# Mutating a minibinder against a Streptomyces kinase

The target, a Streptomyces serine/threonine-protein kinase (possibly just one domain): MLIADRYQLNHPVGRGAIGEIWHATDQVLNQPVAVKLLQPGQTDQVAATDAERFRLEAQTAARLNHPNLVGVYDFGSHDDRLYLVMELVDGRPLAQERARQSVLPPDEAAGIAAQMAAGLAAAHRHQVIHRDIKPGNVMRTTDGTVKITDFGIAASPMTPPAP

The starting design, a 93-residue minibinder: MTLEELLELMLELGRKIQKPKKKKKPKWAKTLNKIFNEIQKTFRKLMKLYRKMRKSNGKKKEEIRKEIEERQEIIEDELDALSFIKQYLKKRV

Predicted complex (target, then binder):
């Protein structure tokens, strides 16, 4: 499946709460990327507002360049589906690592916390707030680098409804 | 969250980072305390903003209110990151 005449979807690599994530190829830059396809909103009004919010947040997040943040490259819509193009990380979410290892050594856990704090500080300096820090949104590469993902894109669908 | 809820969360995390009394803190505790100390600095700035807002009126008060909300969300991100890691800590090293 070819997204926006540019991103060739190769195979699924995961599924999030609001969509699916694909290993893809950026055919303009000839490099691998991750593409998140978001599900359409419930109503036309919500879908239009969500697209504008995602575009603005994606543009802001795309200015973030930090080793502890997953890069965001592009955002748009294709056939009424929102998509987000991001850095393809060679690693696993911390949720998956916890299932393999029940406990981490304290120095390793503190190192993860320090990297998360550094990434959050960088995002916050650009007024990008995550709002959903959890094990599934934090990845660790094979060389030990910690990267926060799904950063700064949740305006309406990921914001809890008002009570 | 309310200011009281934020303060309670900060105190709870501070207690959990501080293991049983030892003369020399482990490296991991020093690292987590350093992160927590930076959050405390941001919290003190937030408290100053609350006092400034009480002295302000009109549009200036509303501008300070929005800055307070933004800083609270920043602190919540940072505290959530610390809370997330606590489940991975060994009790004894």
């Amino acid at each position: 499946m070819l997204i926006a005449d540019r991103y060739q979807l190769n195979h699924p690599v995961g599924r999030g709460a609001i969509g699916e994530i694909w290993h893809a190829t950026d055919q303009v830059l000839n490099q691998p990327v991750a593409v998140k396809l978001l599900q359409p909103g419930q109503t036309d009004q919500v879908a239009a507002t969500d697209a504008e919010r995602f575009r603005l947040e994606a543009q802001t997040a795309a200015r973030l360049n930090h080793p502890n943040l997953v890069g965001v490259y592009d955002f748009g819509s294709h056939d009424d589906r929102l998509y987000l193009v991001m850095e393809l990380v060679d690693g696993r979410p911390l949720a998956q690592e916890r299932a393999r290892q029940s406990v981490l050594p304290p120095d390793e856990a503190a190192g993860i916390a320090a990297q998360m704090a550094a990434g959050l500080a960088a995002a916050h300096r650009h007024q990008v707030i995550h709002r959903d820090i959890k094990p599934g949104n934090v990845m660790r590469t094979t060389d030990g680098t910690v990267k926060i993902t799904d950063f700064g894109i949740a305006a309406s669908p990921m914001t809890p409804p008002a009570p | 969250m309310t200011l009281e809820e934020l303060l309670e969360l900060m105190l709870e995390l501070g207690r959990k980072i501080q293991k049983p009394k030892k003369k020399k803190k482990p490296k991991w505790a020093k690292t987590l305390n350093k992160i927590f100390n930076e959050i405390q600095k941001t919290f003190r700035k937030l408290m100053k903003l609350y006092r400034k807002m009480r002295k302000s009126n009109g549009k200036k008060k509303e501008e300070i209110r929005k800055e307070i909300e933004e800083r609270q969300e920043i602190i919540e991100d940072e505290l959530d990151a610390l809370s997330f890691i606590k489940q991975y800590l060994k009790k004894r090293v």

The binder's second helix lies against a small-sided, largely nonpolar stretch of target helix: P106, D107, A110, A113, A114 and A117. Its third helix runs from target H124 and the I129–P135 loop, past M116, toward L94 and L104. Every target residue mentioned is numbered 94 or higher, so lower numbers belong to the binder.

All structures and binding outcomes here are computed, not measured. Each variant is built on the best design so far, the incumbent, and compared with it.

## E70→F

Binder E70, on helix 3, only grazes target Q127 and I129. E70→F is predicted to strengthen binding, and this variant becomes the incumbent. The phenylalanine packs against both residues, and its ring probably covers the greasy I129 side chain better than a charged glutamate can.

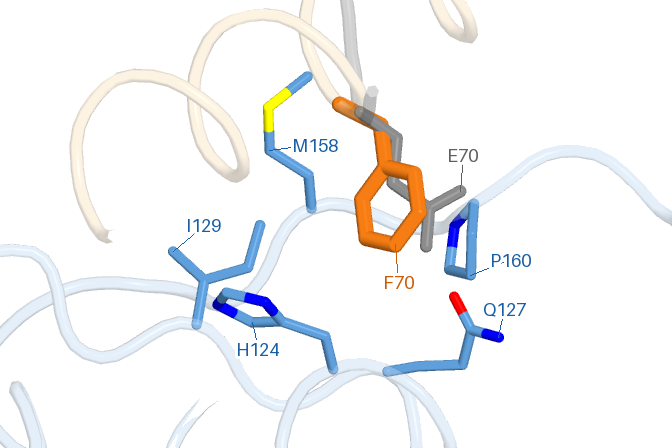
E70→F, with the old side chain in gray, the new one in orange, and target H124, Q127, I129, M158 and P160 in blue. These views use one predicted model apiece and draw its polar contacts as dashes; the text counts only contacts that most of the models share.

## R92→H

R92, in the binder's tail, rests against target P106. What histidine does to predicted binding is essentially nothing, so arginine stays. H92 hardly reaches P106, which suggests that this contact contributes little.

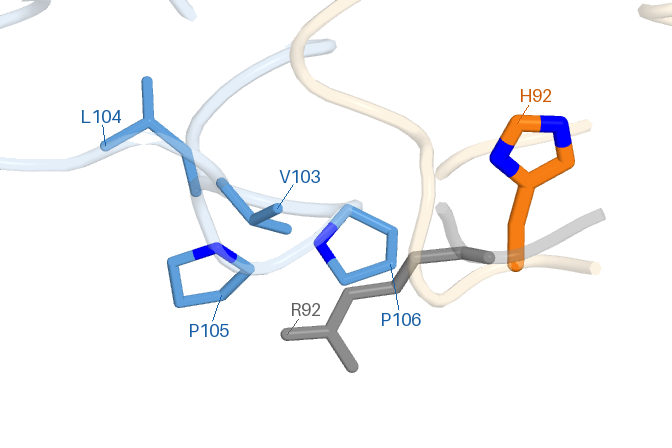
R92→H beside target V103, L104, P105 and P106.

## F84→I

F84, on helix 3, packs against target L94, M116 and P135. With isoleucine, the modelled complex is more stable, and the mutation is kept. I84 retains P135 and trades the other partners for I133 and K134. A compact, branched side chain may fit this loop better than a broad ring.

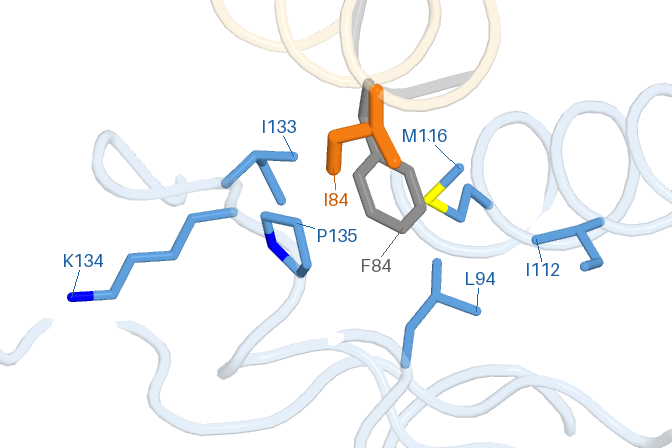
F84→I among target L94, I112, M116, I133, K134 and P135.

## W28→I

W28, on helix 2, packs against target P106 and D107 and makes a backbone hydrogen bond to D107. W28→I sharply weakens predicted binding and is discarded.

I28 touches P106 and A110, but the hydrogen bond is gone. Neighboring contacts rearrange too: binder T31 picks up A113 and A114, while L32 loses A110 and I35 loses A114. In this design, tryptophan seems to help set how helix 2 sits.

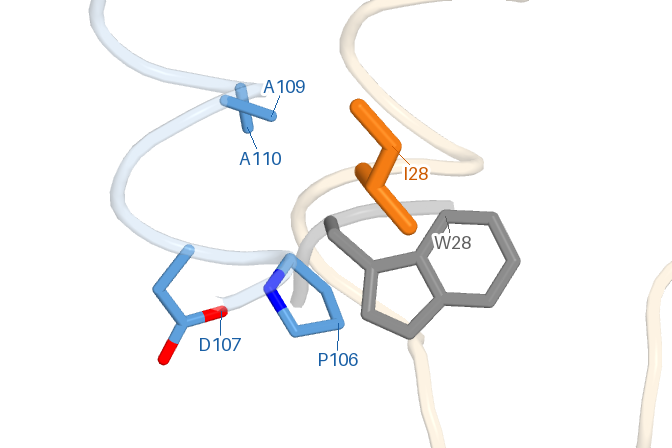
W28→I with target P106, D107, A109 and A110.

## K90→V

K90, in the tail, has no consistent contact with the target. Valine makes essentially no difference to computed binding, and the incumbent stands. V90 finds no partner either, so its hydrophobic surface apparently goes unused.

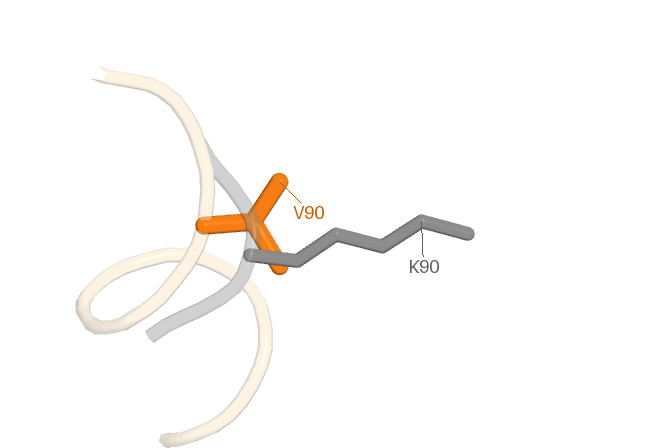
K90→V, with no target residue near enough to draw.

## I74→V

I74, on helix 3, lies against target H124 and I129. Shortening it to valine leaves the modelled complex about as stable, and I74 stays. V74 keeps both partners, so isoleucine's extra carbon looks dispensable. A new contact between binder K91 and target V103 brings no evident net gain.

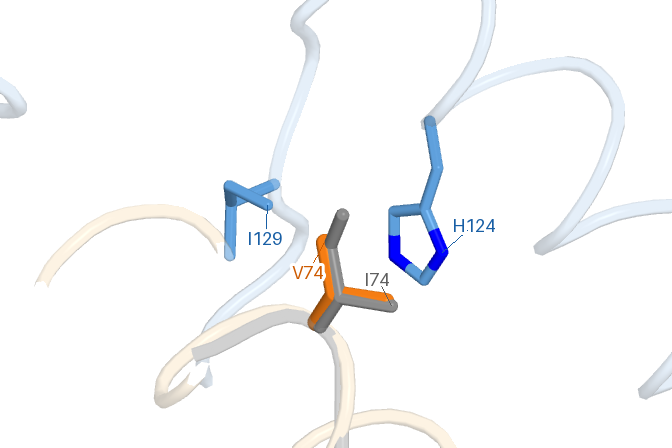
I74→V against target H124 and I129.

## K27→F, I74→L and E78→P

K27, on helix 2, brushes target D107. On helix 3, I74 packs against H124 and I129, and E78 lightly touches L120 and H124. Together, these mutations greatly weaken predicted binding and are dropped.

The variant has no reliable bound structure from which to read contacts. Proline is the natural suspect, since it lacks the backbone NH a helix needs and sits beside binder D77, which hydrogen bonds to the target. Its effect is not isolated, though.

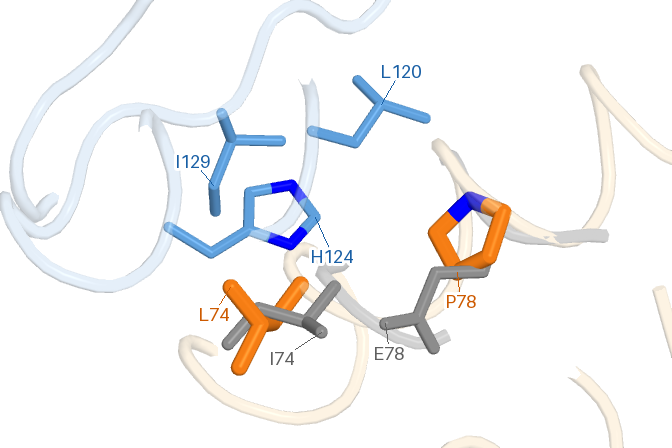
I74→L and E78→P with target L120, H124 and I129.

## A81→L, I84→L and I85→L

All three positions lie on helix 3. A81 touches target M116, I84 touches I133, K134 and P135, and I85 touches A109, I112, A113 and M116. The leucines reduce predicted binding, and the incumbent holds.

L81 reaches further, adding A117 and L120, but L84 loses I133 and L85 loses I112 and M116. Helix 2 also sheds contacts. Extra bulk at 81 may prop the binder away, or leucine may be the wrong shape at 84 or 85.

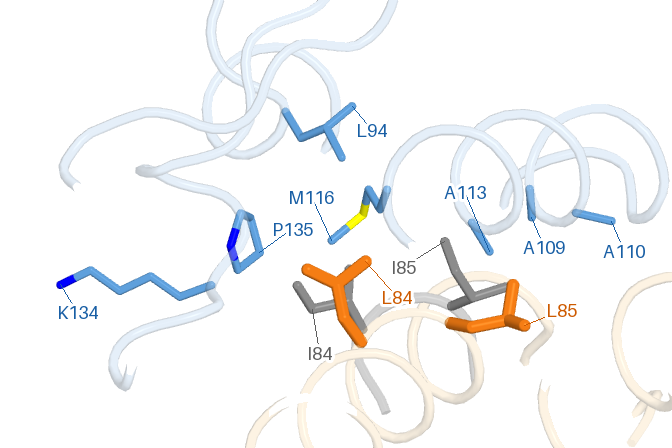
I84→L and I85→L with target L94, A109, A110, A113, M116, K134 and P135.

## K27→R, I35→T, I85→A and K90→V

K27 grazes target D107, and K90 has no regular partner. I35, on helix 2, covers A113, A114 and A117, while I85 covers A109, I112, A113 and M116. This combination destabilizes the modelled complex and is rejected.

R27 and V90 only skim the target. T35 barely reaches A114 and A117, and A85 keeps just A113. Thinner hydrophobic packing is the likely cause, though the two isoleucines' shares cannot be separated here.

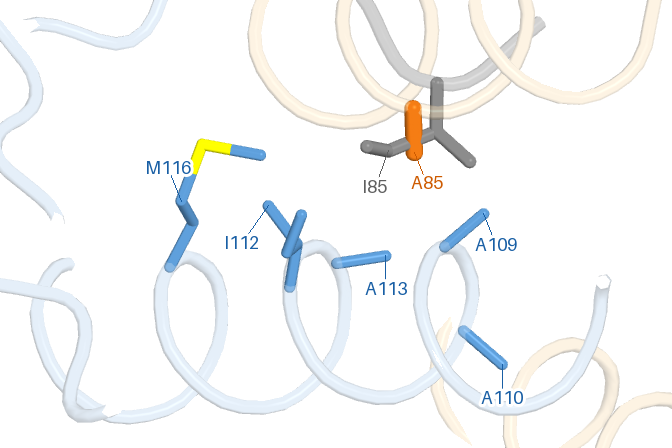
I85→A with target A109, A110, I112, A113 and M116.

## E67→F

E67, on helix 3, makes no lasting target contact. E67→F leaves predicted binding about the same and is not kept. The ring finds nothing to pack against consistently, unlike the same substitution one turn along at 70.

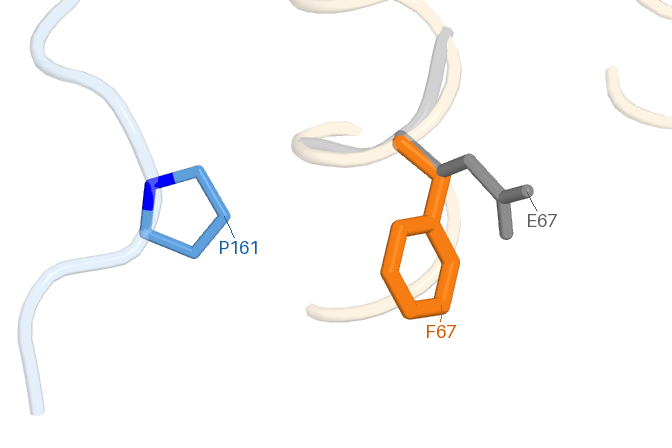
E67→F near target P161.

## L11→R, E73→G and L89→Y

L11 sits on helix 1, clear of the target. E73, on helix 3, packs against target I129 and forms a salt bridge with R131, while L89, in the tail, touches P106. The trio improves predicted binding and becomes the incumbent.

The contacts do not explain why. R11 and Y89 have no steady partners, and G73 gives up the salt bridge and only brushes I129. No single mutation can be credited, but the salt bridge appears unnecessary.

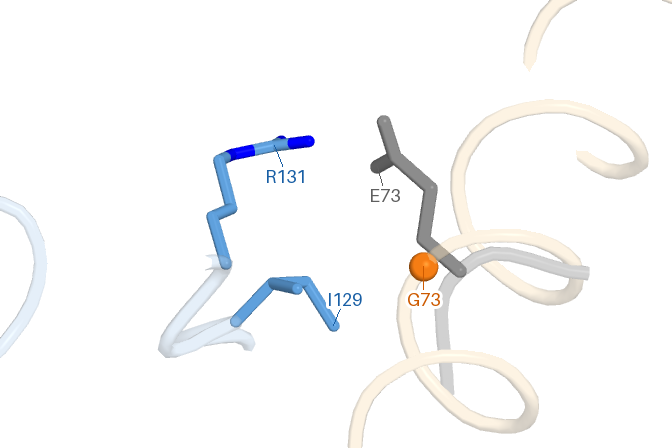
E73→G with target I129 and R131.

## K27→R, W28→I and T31→V

On helix 2, K27 skims target D107, W28 holds P106 and D107, and T31 touches A110. With all three replaced, the computed stability of the complex is essentially unchanged, so the incumbent stays.

R27 hydrogen bonds to the D107 backbone and packs against A110. I28 moves onto A109 and A110, and V31 onto A113 and A114. Binder Y88 also gains a backbone hydrogen bond with L104. These contacts may offset the loss of tryptophan, although the incumbent has also changed since W28→I was tried alone.

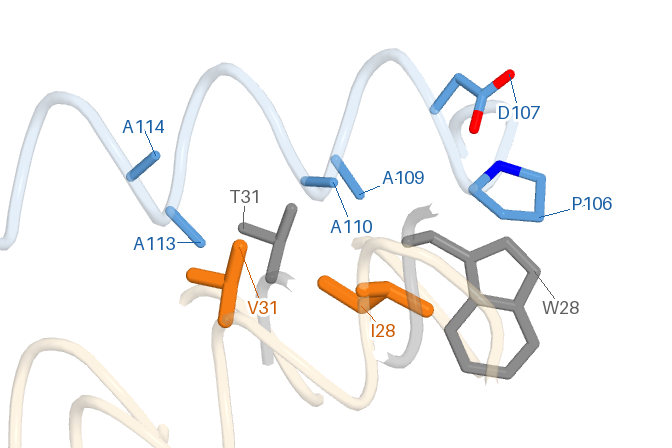
W28→I and T31→V with target P106, D107, A109, A110, A113 and A114.

## I35→T

I35 spans target A113, A114 and A117. On its own, I35→T is predicted to weaken binding severely, and it is discarded.

T35 retains only A117. Helix 2 resettles, with L32 reaching A113 and A114 and W28 losing both P106 and its hydrogen bond to D107. Threonine is branched like isoleucine but smaller and polar, and alanine methyl groups offer its hydroxyl no partner. That probably makes it a poor cover for this patch.

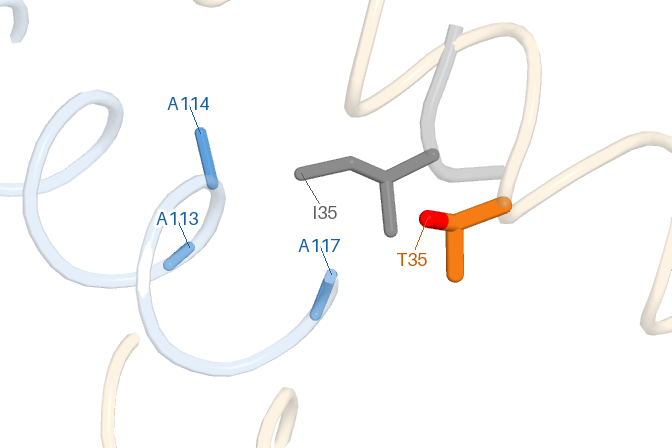
I35→T over target A113, A114 and A117.

## K27→R, R71→T, Y88→L and K91→M

K27 grazes target D107, and R71, on helix 3, has no steady contact. Y88, at the end of that helix, hydrogen bonds to the L94 backbone and packs against L104. K91, in the tail, brushes S102 and V103. These mutations improve predicted binding, and all are carried forward.

R27 and T71 engage no more than their predecessors. L88, however, packs against L94 and P135, M91 settles onto P106 and A109, and binder Y89 now reaches L104 and I112. The gain plausibly comes from this shared hydrophobic packing, though no mutation is isolated.

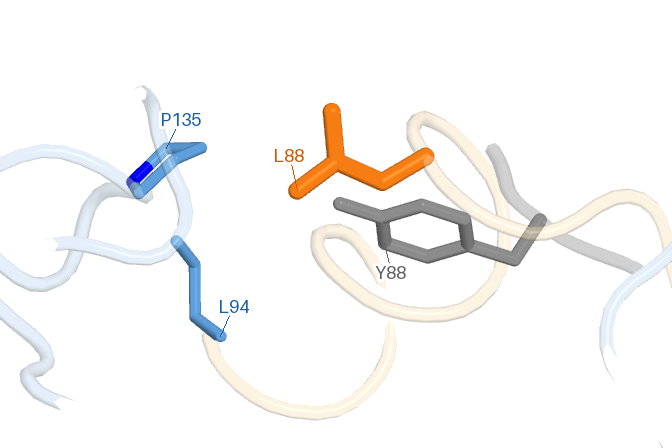
Y88→L with target L94 and P135, the old binder superimposed on the new pose.

## K90→V

In the current incumbent, K90 lightly touches target V103 and L104. Valine leaves the modelled complex about as stable, and lysine stays. V90 has no consistent contact, while binder L88 shifts from P135 to L104 and Y89 from L104 and I112 to P106. The tail seems to have more than one comparable arrangement.

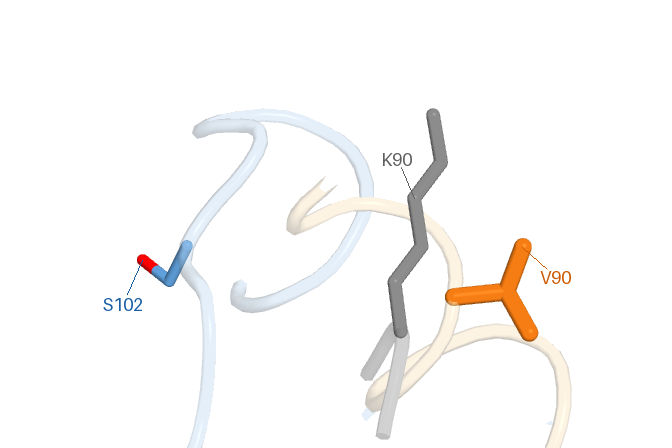
K90→V near target S102.

## K24→R, W28→I and Q87→L

K24, in the loop before helix 2, and Q87, on helix 3, have no regular partners. W28 still holds target P106 and D107. The three mutations leave predicted binding essentially unchanged and are not adopted.

R24 stays unengaged, but I28 packs against P106, A109 and A110, L87 meets R98, and binder K25 reaches P106. Again W28→I is tolerated alongside other changes in a later design, perhaps because packing elsewhere makes up for the lost hydrogen bond.

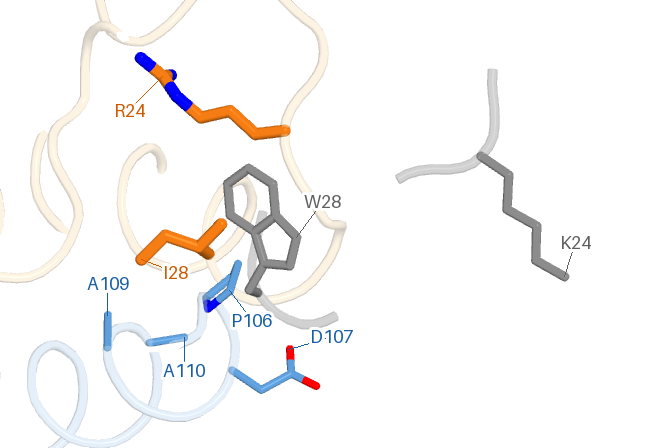
W28→I and K24→R with target P106, D107, A109 and A110.

## L32→V, N33→K and I35→T

On helix 2, L32 touches target A110, N33 has no steady partner, and I35 covers A113, A114 and A117. This set reduces predicted binding and is dropped.

None of the new side chains holds a contact, and the binder shifts. W28 loses D107 and T31 loses A110, which a new salt bridge from binder R27 to D107 evidently cannot offset. The result fits the other I35→T variants, though V32 and K33 may contribute.

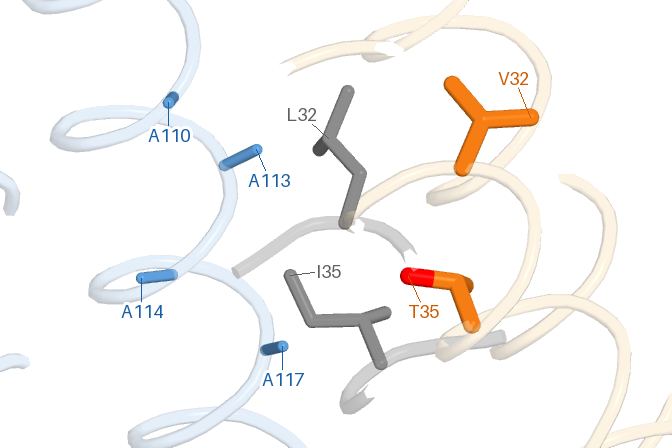
I35→T and L32→V with target A110, A113, A114 and A117.

## What the predictions favor

The best design overall: MTLEELLELMRELGRKIQKPKKKKKPRWAKTLNKIFNEIQKTFRKLMKLYRKMRKSNGKKKEEIRKEIEFTQGIIEDELDALSIIKQLYKMRV

It carries L11→R, K27→R, E70→F, R71→T, E73→G, F84→I, Y88→L, L89→Y and K91→M. It is predicted to bind far better than the starting design, with a confidently modelled interface.

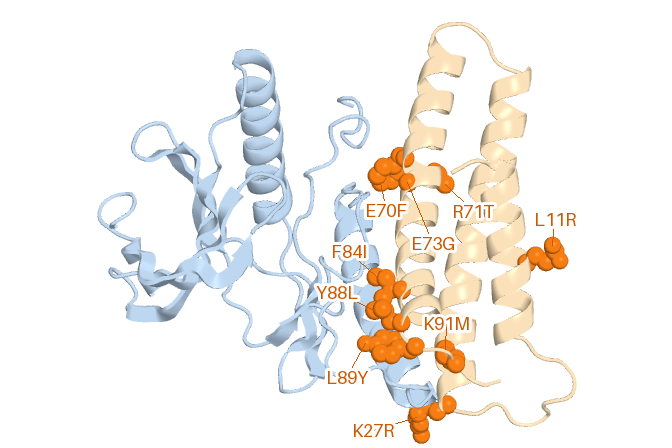
The final complex, with the target in pale blue, the binder in pale orange, and side chains that differ from the start as orange spheres.

On helix 2, the predictions favor a substantial hydrophobic side chain at binder position 35, covering target A113, A114 and A117, with T31 and L32 on A110. Tryptophan is the safest choice at 28, against P106 and D107. Isoleucine matches it only in later designs with accompanying mutations.

On helix 3, they favor an aromatic ring at 70 against target Q127, I129 and M158, isoleucine or valine at 74, and isoleucine at 84 against I133–P135. A81 and I85 are worth keeping against M116 and its neighbors, although they change only in combinations. D77 hydrogen bonds to H124 and the backbone of H130 and R131. It looks like a polar anchor, but no variant tests it. Beyond these, L88, Y89 and M91 are favored as a group, covering target L94, L104, P106, A109, I112 and P135.

The modelled outcomes argue against threonine at 35 and, less directly, against proline within helix 3, alanine at 85, and leucines at 81, 84 and 85 together. Hydrophobic residues at 67 or 90 bring no predicted benefit, probably because they find little of the target to cover.